# Fitting a minibinder to a helical nuclease surface

A surface that mixes hydrocarbon with charge poses a chemical problem: a binder must cover the nonpolar patches without stripping water from charged groups it cannot pair. The site here, on a PD-(D/E)XK endonuclease-like domain-containing protein from Bacteroidota, was mostly helical, with leucines, valines and tyrosines set among arginines, lysines and glutamates. All structures and binding effects described here came from prediction, not from laboratory measurement.

Target sequence: MPPVLKMVSGLRATARPVLEGVASNALTNADLVQKAATKAEAAIVGTGRFAGTAKHEYATALLERYQNIFGDRGLQFKVPFNNGLGNRGVLDVLDNANGIIYDWKFGYPGMPPAQLNMTQQMLKYQRNFGLPTQIVKP

Starting binder, 87 residues in four helices: QYEDFYEVLYDFLKALARGDSEEALQLLKELIFFPPSYASPEYFDEAIKKLKELYESVTDDEKAKKLLKDILDLFELEFDFYYKKRQ

Structure prediction before any mutation:
């Protein structure tokens, strides 16, 4: 097993091409949002309200780190809104670069995304922001 | 696919050391997105230790140090969430 310390002394000059490759990788914002959902579902057992909250929290933490690694992509998390006319809530993820609202739905294995996207919750988001919503299942 | 997260980490570090940026990028994606076996917390702990050693040894390349820090932050999050919180 080669020791990591023997490899380190030359790393400075060789890391630059990798950093440029990371910045140019072809992963979309939707890909990153989906991968966070998939990992959170795998990591956290349960289907109740507390499990769903924990899955949202972990997915948010993962996606924040993904954005740090792959560069700022215009993603915002847990975005509160209130127009003072009863249209208020908290978005899971706002994609400012693509103009899309993502909402993670954990615990809905038999319900199609199109049905989940027609809820009063999603319509409220669409009305307040003038943006489409996209349901993300794990 | 690598069955051992530790082997993927070593291959990644070797690719970095020899300047093979294409292989290093592919292995980085595998480290970040491929769910390794979480039945082996000692492999995760050892990976974190090696990444910390690497991070500390880089003193004059701000971009390299930031990438290592961001990867380390991700691994520490997953270790805490997957192994410490679940125990």
């Amino acid at each position: 097993m080669p020791p990591v310390l023997k490899m380190v002394s030359g790393l400075r000059a060789t890391a630059r091409p990798v950093l440029e490759g990371v910045a140019s990788n072809a992963l979309t914002n939707a890909d990153l949002v989906q991968k966070a959902a998939t990992k959170a579902e795998a990591a956290i057992v349960g289907t109740g309200r507390f499990a769903g909250t924990a899955k949202h929290e972990y997915a948010t933490a993962l996606l924040e780190r993904y954005q740090n690694i792959f560069g700022d992509r215009g993603l915002q998390f847990k975005v509160p809104f209130n127009n003072g006319l009863g249209n208020r809530g908290v978005l899971d993820v706002l994609d400012n670069a693509n103009g899309i609202i993502y909402d993670w739905k954990f615990g809905y294995p038999g319900m199609p995304p199109a049905q989940l996207n027609m809820t009063q919750q999603m319509l409220k988001y669409q009305r307040n922001f003038g943006l489409p919503t996209q349901i993300v299942k794990p | 696919q690598y069955e051992d997260f530790y082997e993927v980490l070593y291959d990644f570090l070797k690719a970095l050391a020899r300047g093979d940026s294409e292989e290093a990028l592919q292995l980085l994606k595998e480290l970040i997105f491929f769910p390794p076996s979480y039945a082996s917390p000692e492999y995760f702990d050892e990976a974190i230790k090696k990444l910390k050693e690497l991070y500390e040894s880089v003193t004059d390349d701000e971009k390299a140090k930031k990438l290592l820090k961001d990867i380390l932050d991700l691994f520490e999050l997953e270790f805490d969430f997957y192994y410490k919180k679940r125990q």

## 1. D61N/K63D/L77T/F81Y

This mutant was predicted to bind far worse than the starting design and could not be placed reliably on the target. Originally, binder Asp61 lay against target Arg12, and binder Lys63 against target Leu19. On helix 4, binder Leu77 sat among target Tyr58, Ala61, Leu62 and Arg65, while binder Phe81 met target Ile44 and Tyr58. Making those two side chains more polar may have hurt, but no mutation could be blamed individually.

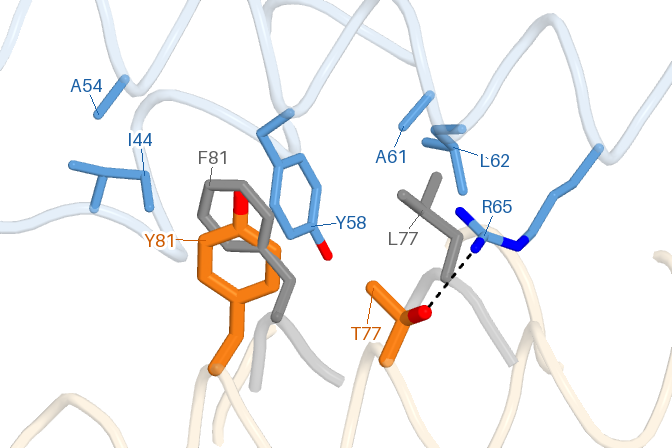
L77T/F81Y near target Ile44, Tyr58, Leu62 and Arg65, with old side chains gray, new ones orange and target residues blue. Throughout, dashed lines are the polar contacts of just the one model drawn; the text follows the consensus of the predictions, so the two can differ.

## 2. L77E

L77E alone gave a predicted loss. The glutamate formed a salt bridge with target Arg65 but gave up the leucine's contacts with target Tyr58, Ala61 and Leu62. An exposed ion pair probably could not repay the loss of that nonpolar cover.

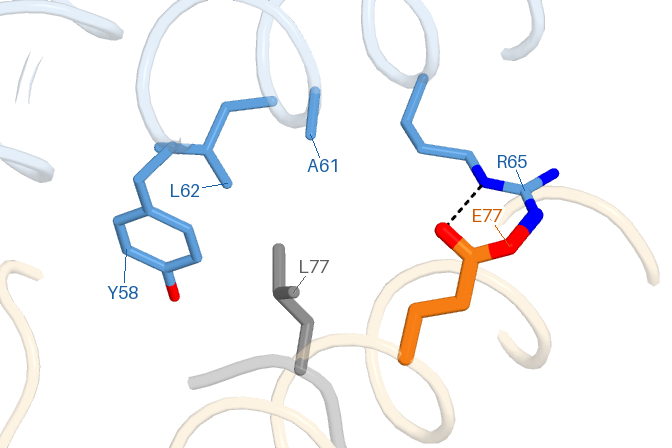
L77E beside target Tyr58, Ala61, Leu62 and Arg65.

## 3. A17S/S21Y/K63L/E78K

Predicted binding was sharply reduced, and no dependable complex emerged. Binder Ala17, Ser21 and Lys63 had touched target Met7, Pro17 and Leu19, respectively. Binder Glu78 had paired with target Lys39, so a lysine there would have set like charges together. That was a plausible cause, though not one tested separately.

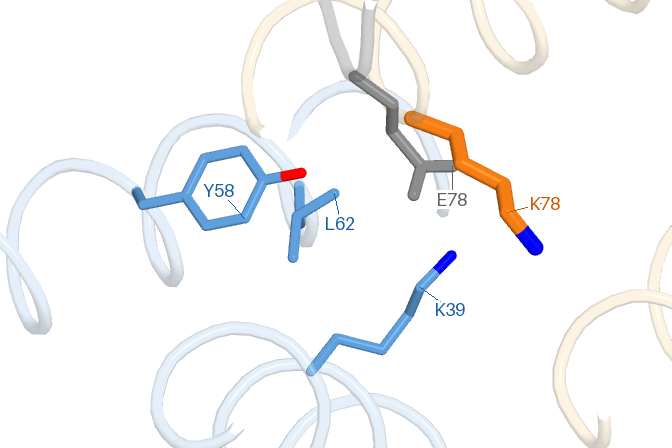
E78K, overlaid on the earlier pose, with target Lys39, Tyr58 and Leu62.

## 4. E78D

With E78D the modelled interface improved, and this became the best design so far. Aspartate, one methylene shorter, kept the salt bridge to target Lys39 and exchanged contact with target Leu62 for a hydrogen bond to target Tyr58. The shorter reach seemed to suit both polar partners. Elsewhere, binder Asp61 gained a salt bridge to target Arg16 while binder Asp60 lost one to target Arg12, so the effect may not have been purely local.

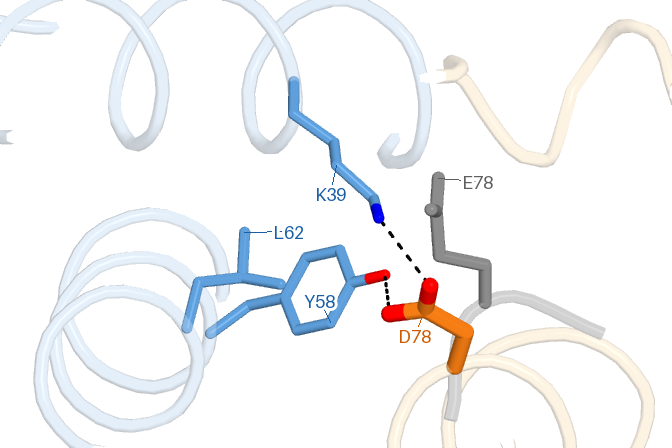
E78D among target Lys39, Tyr58 and Leu62.

## 5. F33M/P35L/D70L/L77F

These mutations brought a large predicted loss relative to the E78D design, and the binder docked differently. Binder Phe33, on helix 2, had contacted target Leu27, Leu32, Lys35, Tyr66 and Phe70; methionine kept Lys35 and Tyr66 but otherwise turned to Ala36 and Leu62. Binder residue 35 moved from target Ala42 to Tyr58 and Leu62. Binder Leu70 only grazed target Ile69, and binder Phe77 retained just target Arg65. Adding hydrophobic bulk evidently did not guarantee a fit.

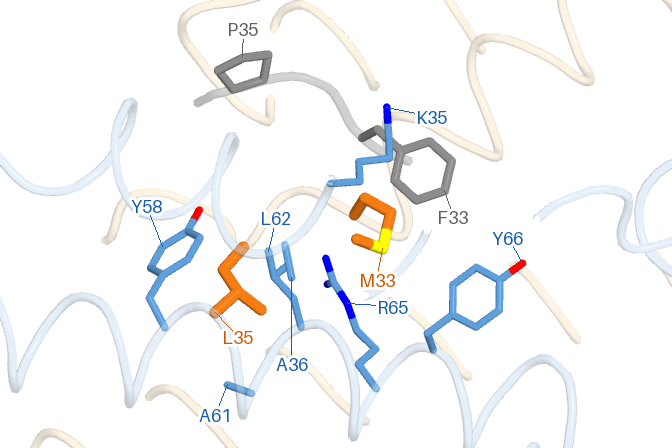
F33M/P35L with target Lys35, Ala36, Tyr58, Leu62 and Tyr66.

## 6. P35T/L67P/I71V/L74Y

The modelled interface deteriorated severely, leaving no trustworthy arrangement of the chains. The binder's loop residue Pro35 had rested on target Ala42, while its Leu67, Ile71 and Leu74 had converged on target Ile69. Proline lacks a backbone amide hydrogen, so L67P may have disrupted helix 4, although the other mutations could also have contributed.

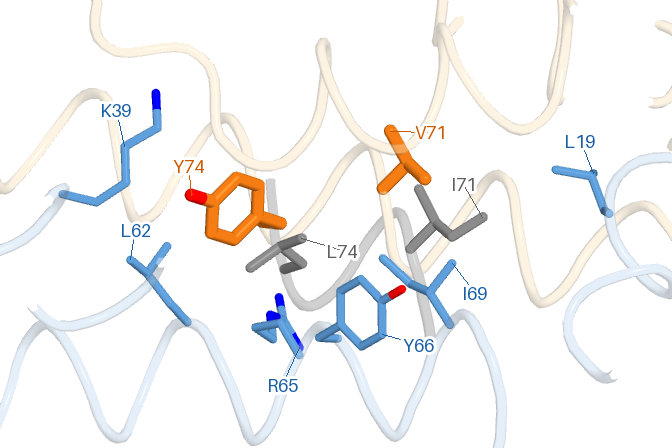
L74Y/I71V near target Leu62, Arg65, Tyr66 and Ile69.

## 7. L25N/L28F/D73N/L74M

This combination was expected to reduce affinity greatly, and its position on the target was unresolved. Binder Leu25 and Leu28 had both covered target Val22 from helix 2, while binder Asp73 and Leu74 lay by target Arg65, the aspartate only marginally. Both helices changed together, so the cause remained uncertain.

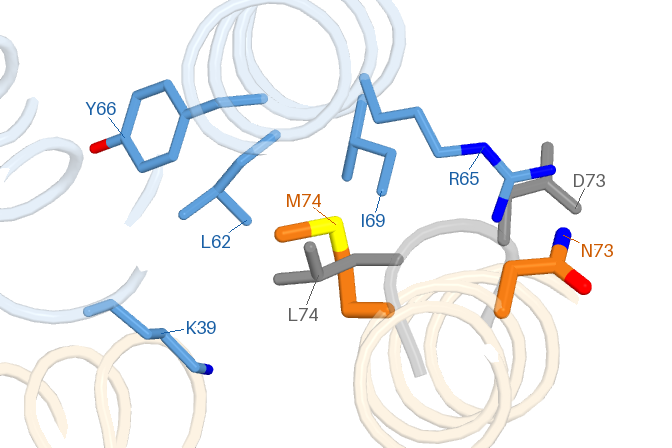
L74M/D73N near target Arg65, Tyr66 and Ile69.

## 8. L74T

Predicted binding was essentially unchanged by L74T. Threonine stayed against target Arg65 but no longer reached target Tyr66 or Ile69. Binder Ile32 picked up contact with target Ile69, perhaps compensating. The position tolerated a smaller, more polar side chain, but the best design so far kept leucine.

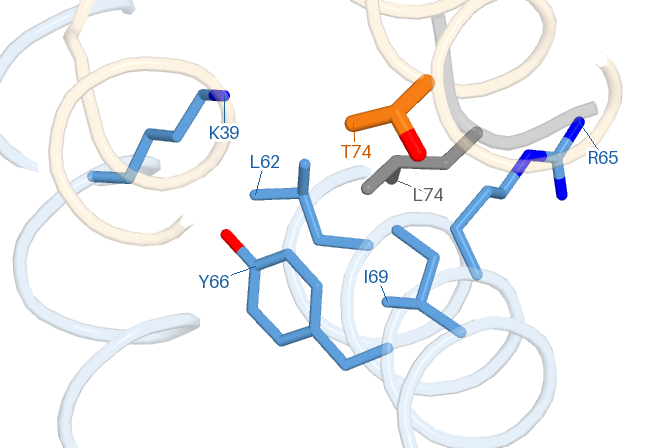
L74T beside target Arg65, Tyr66 and Ile69.

## 9. L25I/F34M/L68E/L77Y

The mutant was predicted to bind much worse and adopted another orientation. Binder residues 25, 34 and 77 had no consistent partners, so the former leucine contacts at target Val22 and around target Tyr58 were gone. Binder residue 68, now glutamate, left target Leu19 and merely brushed Ala23. Introducing charge beside that leucine may have been costly, but the rearrangement obscured individual effects.

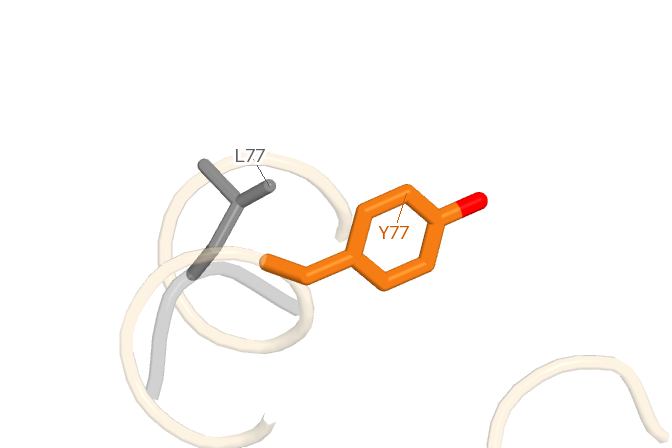
L77Y, with the old binder overlaid on the new pose and no target residue close enough to draw.

## 10. L13V

L13V left predicted binding about level and was not kept. On helix 1, the leucine had only skimmed target Met7 and Leu11. Valine settled more firmly against Met7, while binder Leu68 lost contact with target Leu19. This peripheral position appeared to accept either aliphatic side chain.

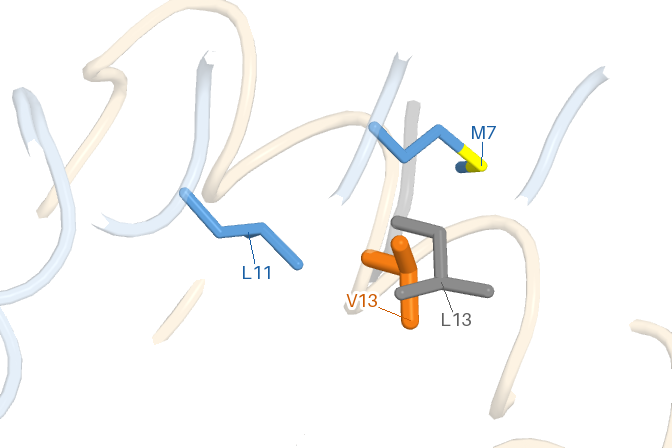
L13V next to target Met7 and Leu11.

## 11. L16T/G19Y/P36R/L67I

A large predicted loss followed, with no credible docking. Binder Leu16 had nestled among target Leu11, Thr14 and Val18, with a backbone hydrogen bond to Thr14, which binder Gly19 also approached. Binder Pro36 had lain against target Lys39 and Ala43, and binder Leu67 against target Leu19 and Ile69. Shrinking Leu16, crowding the loop or bringing arginine near target Lys39 could each have hurt.

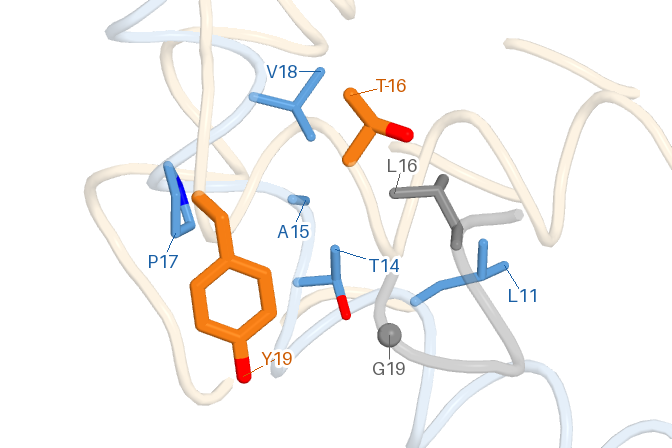
L16T/G19Y, overlaid on the earlier pose, with target Leu11, Thr14 and Val18.

## 12. Y10I/D60N/L67I/K85R

This mutant was predicted to bind better, and all four mutations joined E78D in the best design so far. Binder positions 10, 60 and 85 had no persistent target partners before or after. Binder Ile67 kept target Leu19 and traded Ile69 for Glu20. A helical turn away, binder Lys63 gained a salt bridge to target Glu20, though it also came close to the like-charged target Arg16. These contacts suggested better seating of helix 4, but L67I was not isolated and had also been part of the previous mutant.

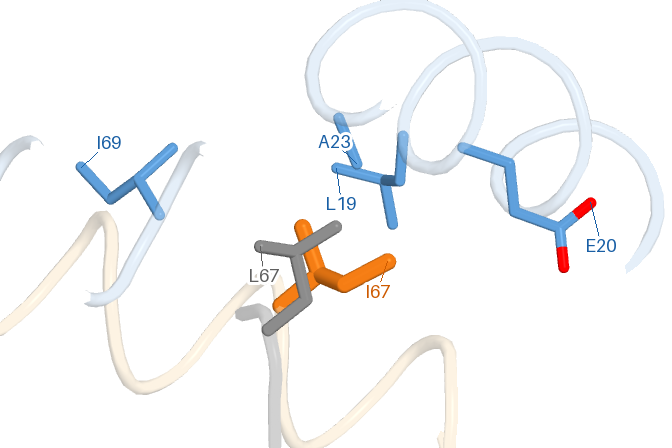
L67I among target Leu19, Glu20, Ala23 and Ile69.

## 13. L25E

L25E produced a predicted gain and was carried forward. Glutamate kept the leucine's contacts with target Gly21 and Val22 and added Val18, probably through its methylenes. Binder Lys29 also reached target Val22, and binder Ile32 gained a backbone hydrogen bond with target Tyr66, while the following binder loop lost hydrogen bonds to target Lys39 and Ala42. The carboxylate formed no salt bridge with the target, and the contacts did not fully explain the gain.

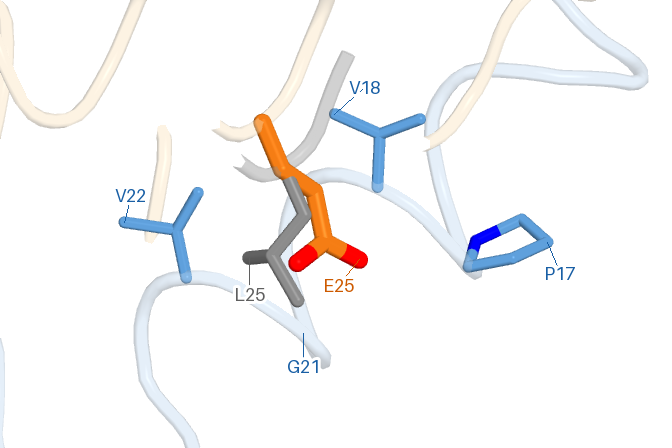
L25E against target Val18, Gly21 and Val22.

## 14. K63D

On its own, K63D was expected to reduce affinity drastically, and the binder no longer docked convincingly. Binder Lys63 had lain against target Arg16 and paired with target Glu20. Aspartate might have suited the arginine, but it removed the lysine's long aliphatic stem and would have brought negative charge toward the glutamate. This mutation may also have contributed to the first mutant's predicted loss, although the lysine's contacts differed then.

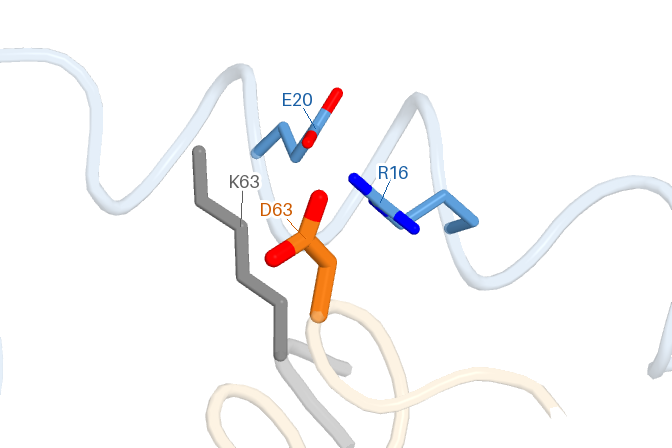
K63D, overlaid on the earlier pose, with target Arg16 and Glu20.

## 15. I67M

The modelled interface deteriorated with I67M. Isoleucine had fitted against target Leu19, Glu20 and Ala23, whereas methionine held none of them consistently. The binder shifted, and its Leu16 came away from target Leu11 and Thr14. A compact, branched side chain probably located helix 4 better than a long, flexible one, and isoleucine stayed.

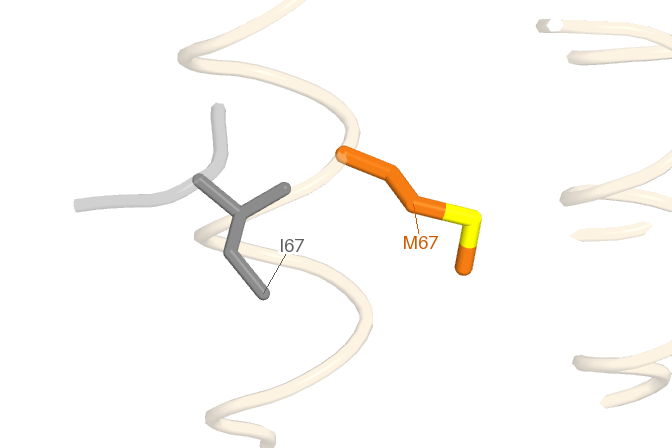
I67M, with the old binder overlaid on the new pose and no target residue near enough to show.

## 16. P35S

Predicted binding was reduced by P35S, so proline was retained. Its ring had rested against target Lys39, Ala42 and Ala43; serine only brushed the first two. Salt bridging between binder Arg85 and target Glu57, present by this stage, also disappeared. Proline likely supplied both a nonpolar surface and a stiffer loop.

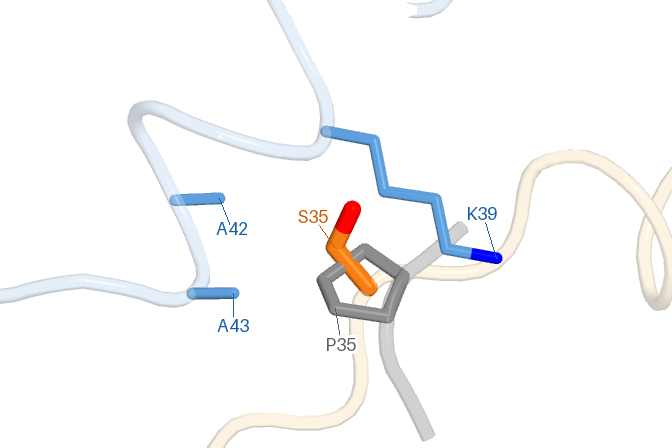
P35S beside target Lys39, Ala42 and Ala43.

## What this target wants from a binder

The best design overall was mutant 13, carrying Y10I/L25E/D60N/L67I/E78D/K85R. It was predicted to bind far better than the start, with a confidently modelled interface.

Final sequence: QYEDFYEVLIDFLKALARGDSEEAEQLLKELIFFPPSYASPEYFDEAIKKLKELYESVTNDEKAKKILKDILDLFELDFDFYYKRRQ

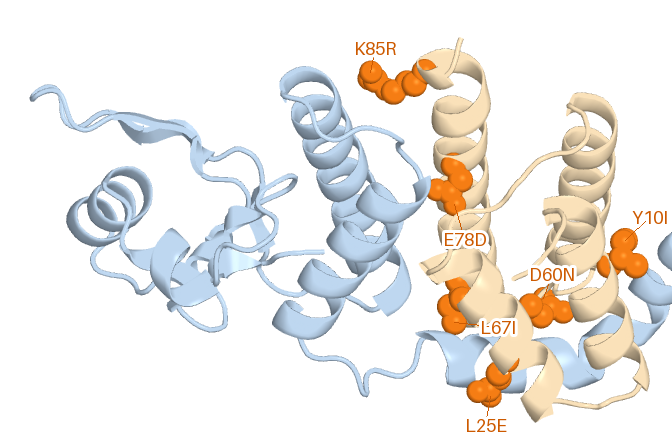
The final complex, with the target pale blue, the binder pale orange and side chains that differ from the start as orange spheres.

The predictions favored nonpolar side chains of the right shape: binder Leu77 by target Tyr58 and Leu62, Ile67 by target Leu19, and Pro35 by target Ala42 and Ala43. Binder Leu16, near target Leu11 and Val18, and binder Ile32 and Phe33, against target Tyr66 and Phe70, also carried the modelled interface, though none was mutated alone.

Among charged residues, the predictions favored a short acid at binder position 78, reaching target Lys39 and Tyr58, and lysine at 63, facing target Glu20. Glutamate was preferred to leucine at 25, while positions 13 and 74 tolerated smaller side chains. The predictions argued against an acid at 63 or 77, methionine at 67 and serine at 35. Most mutants that changed several contacting residues at once lost the modelled binding mode altogether.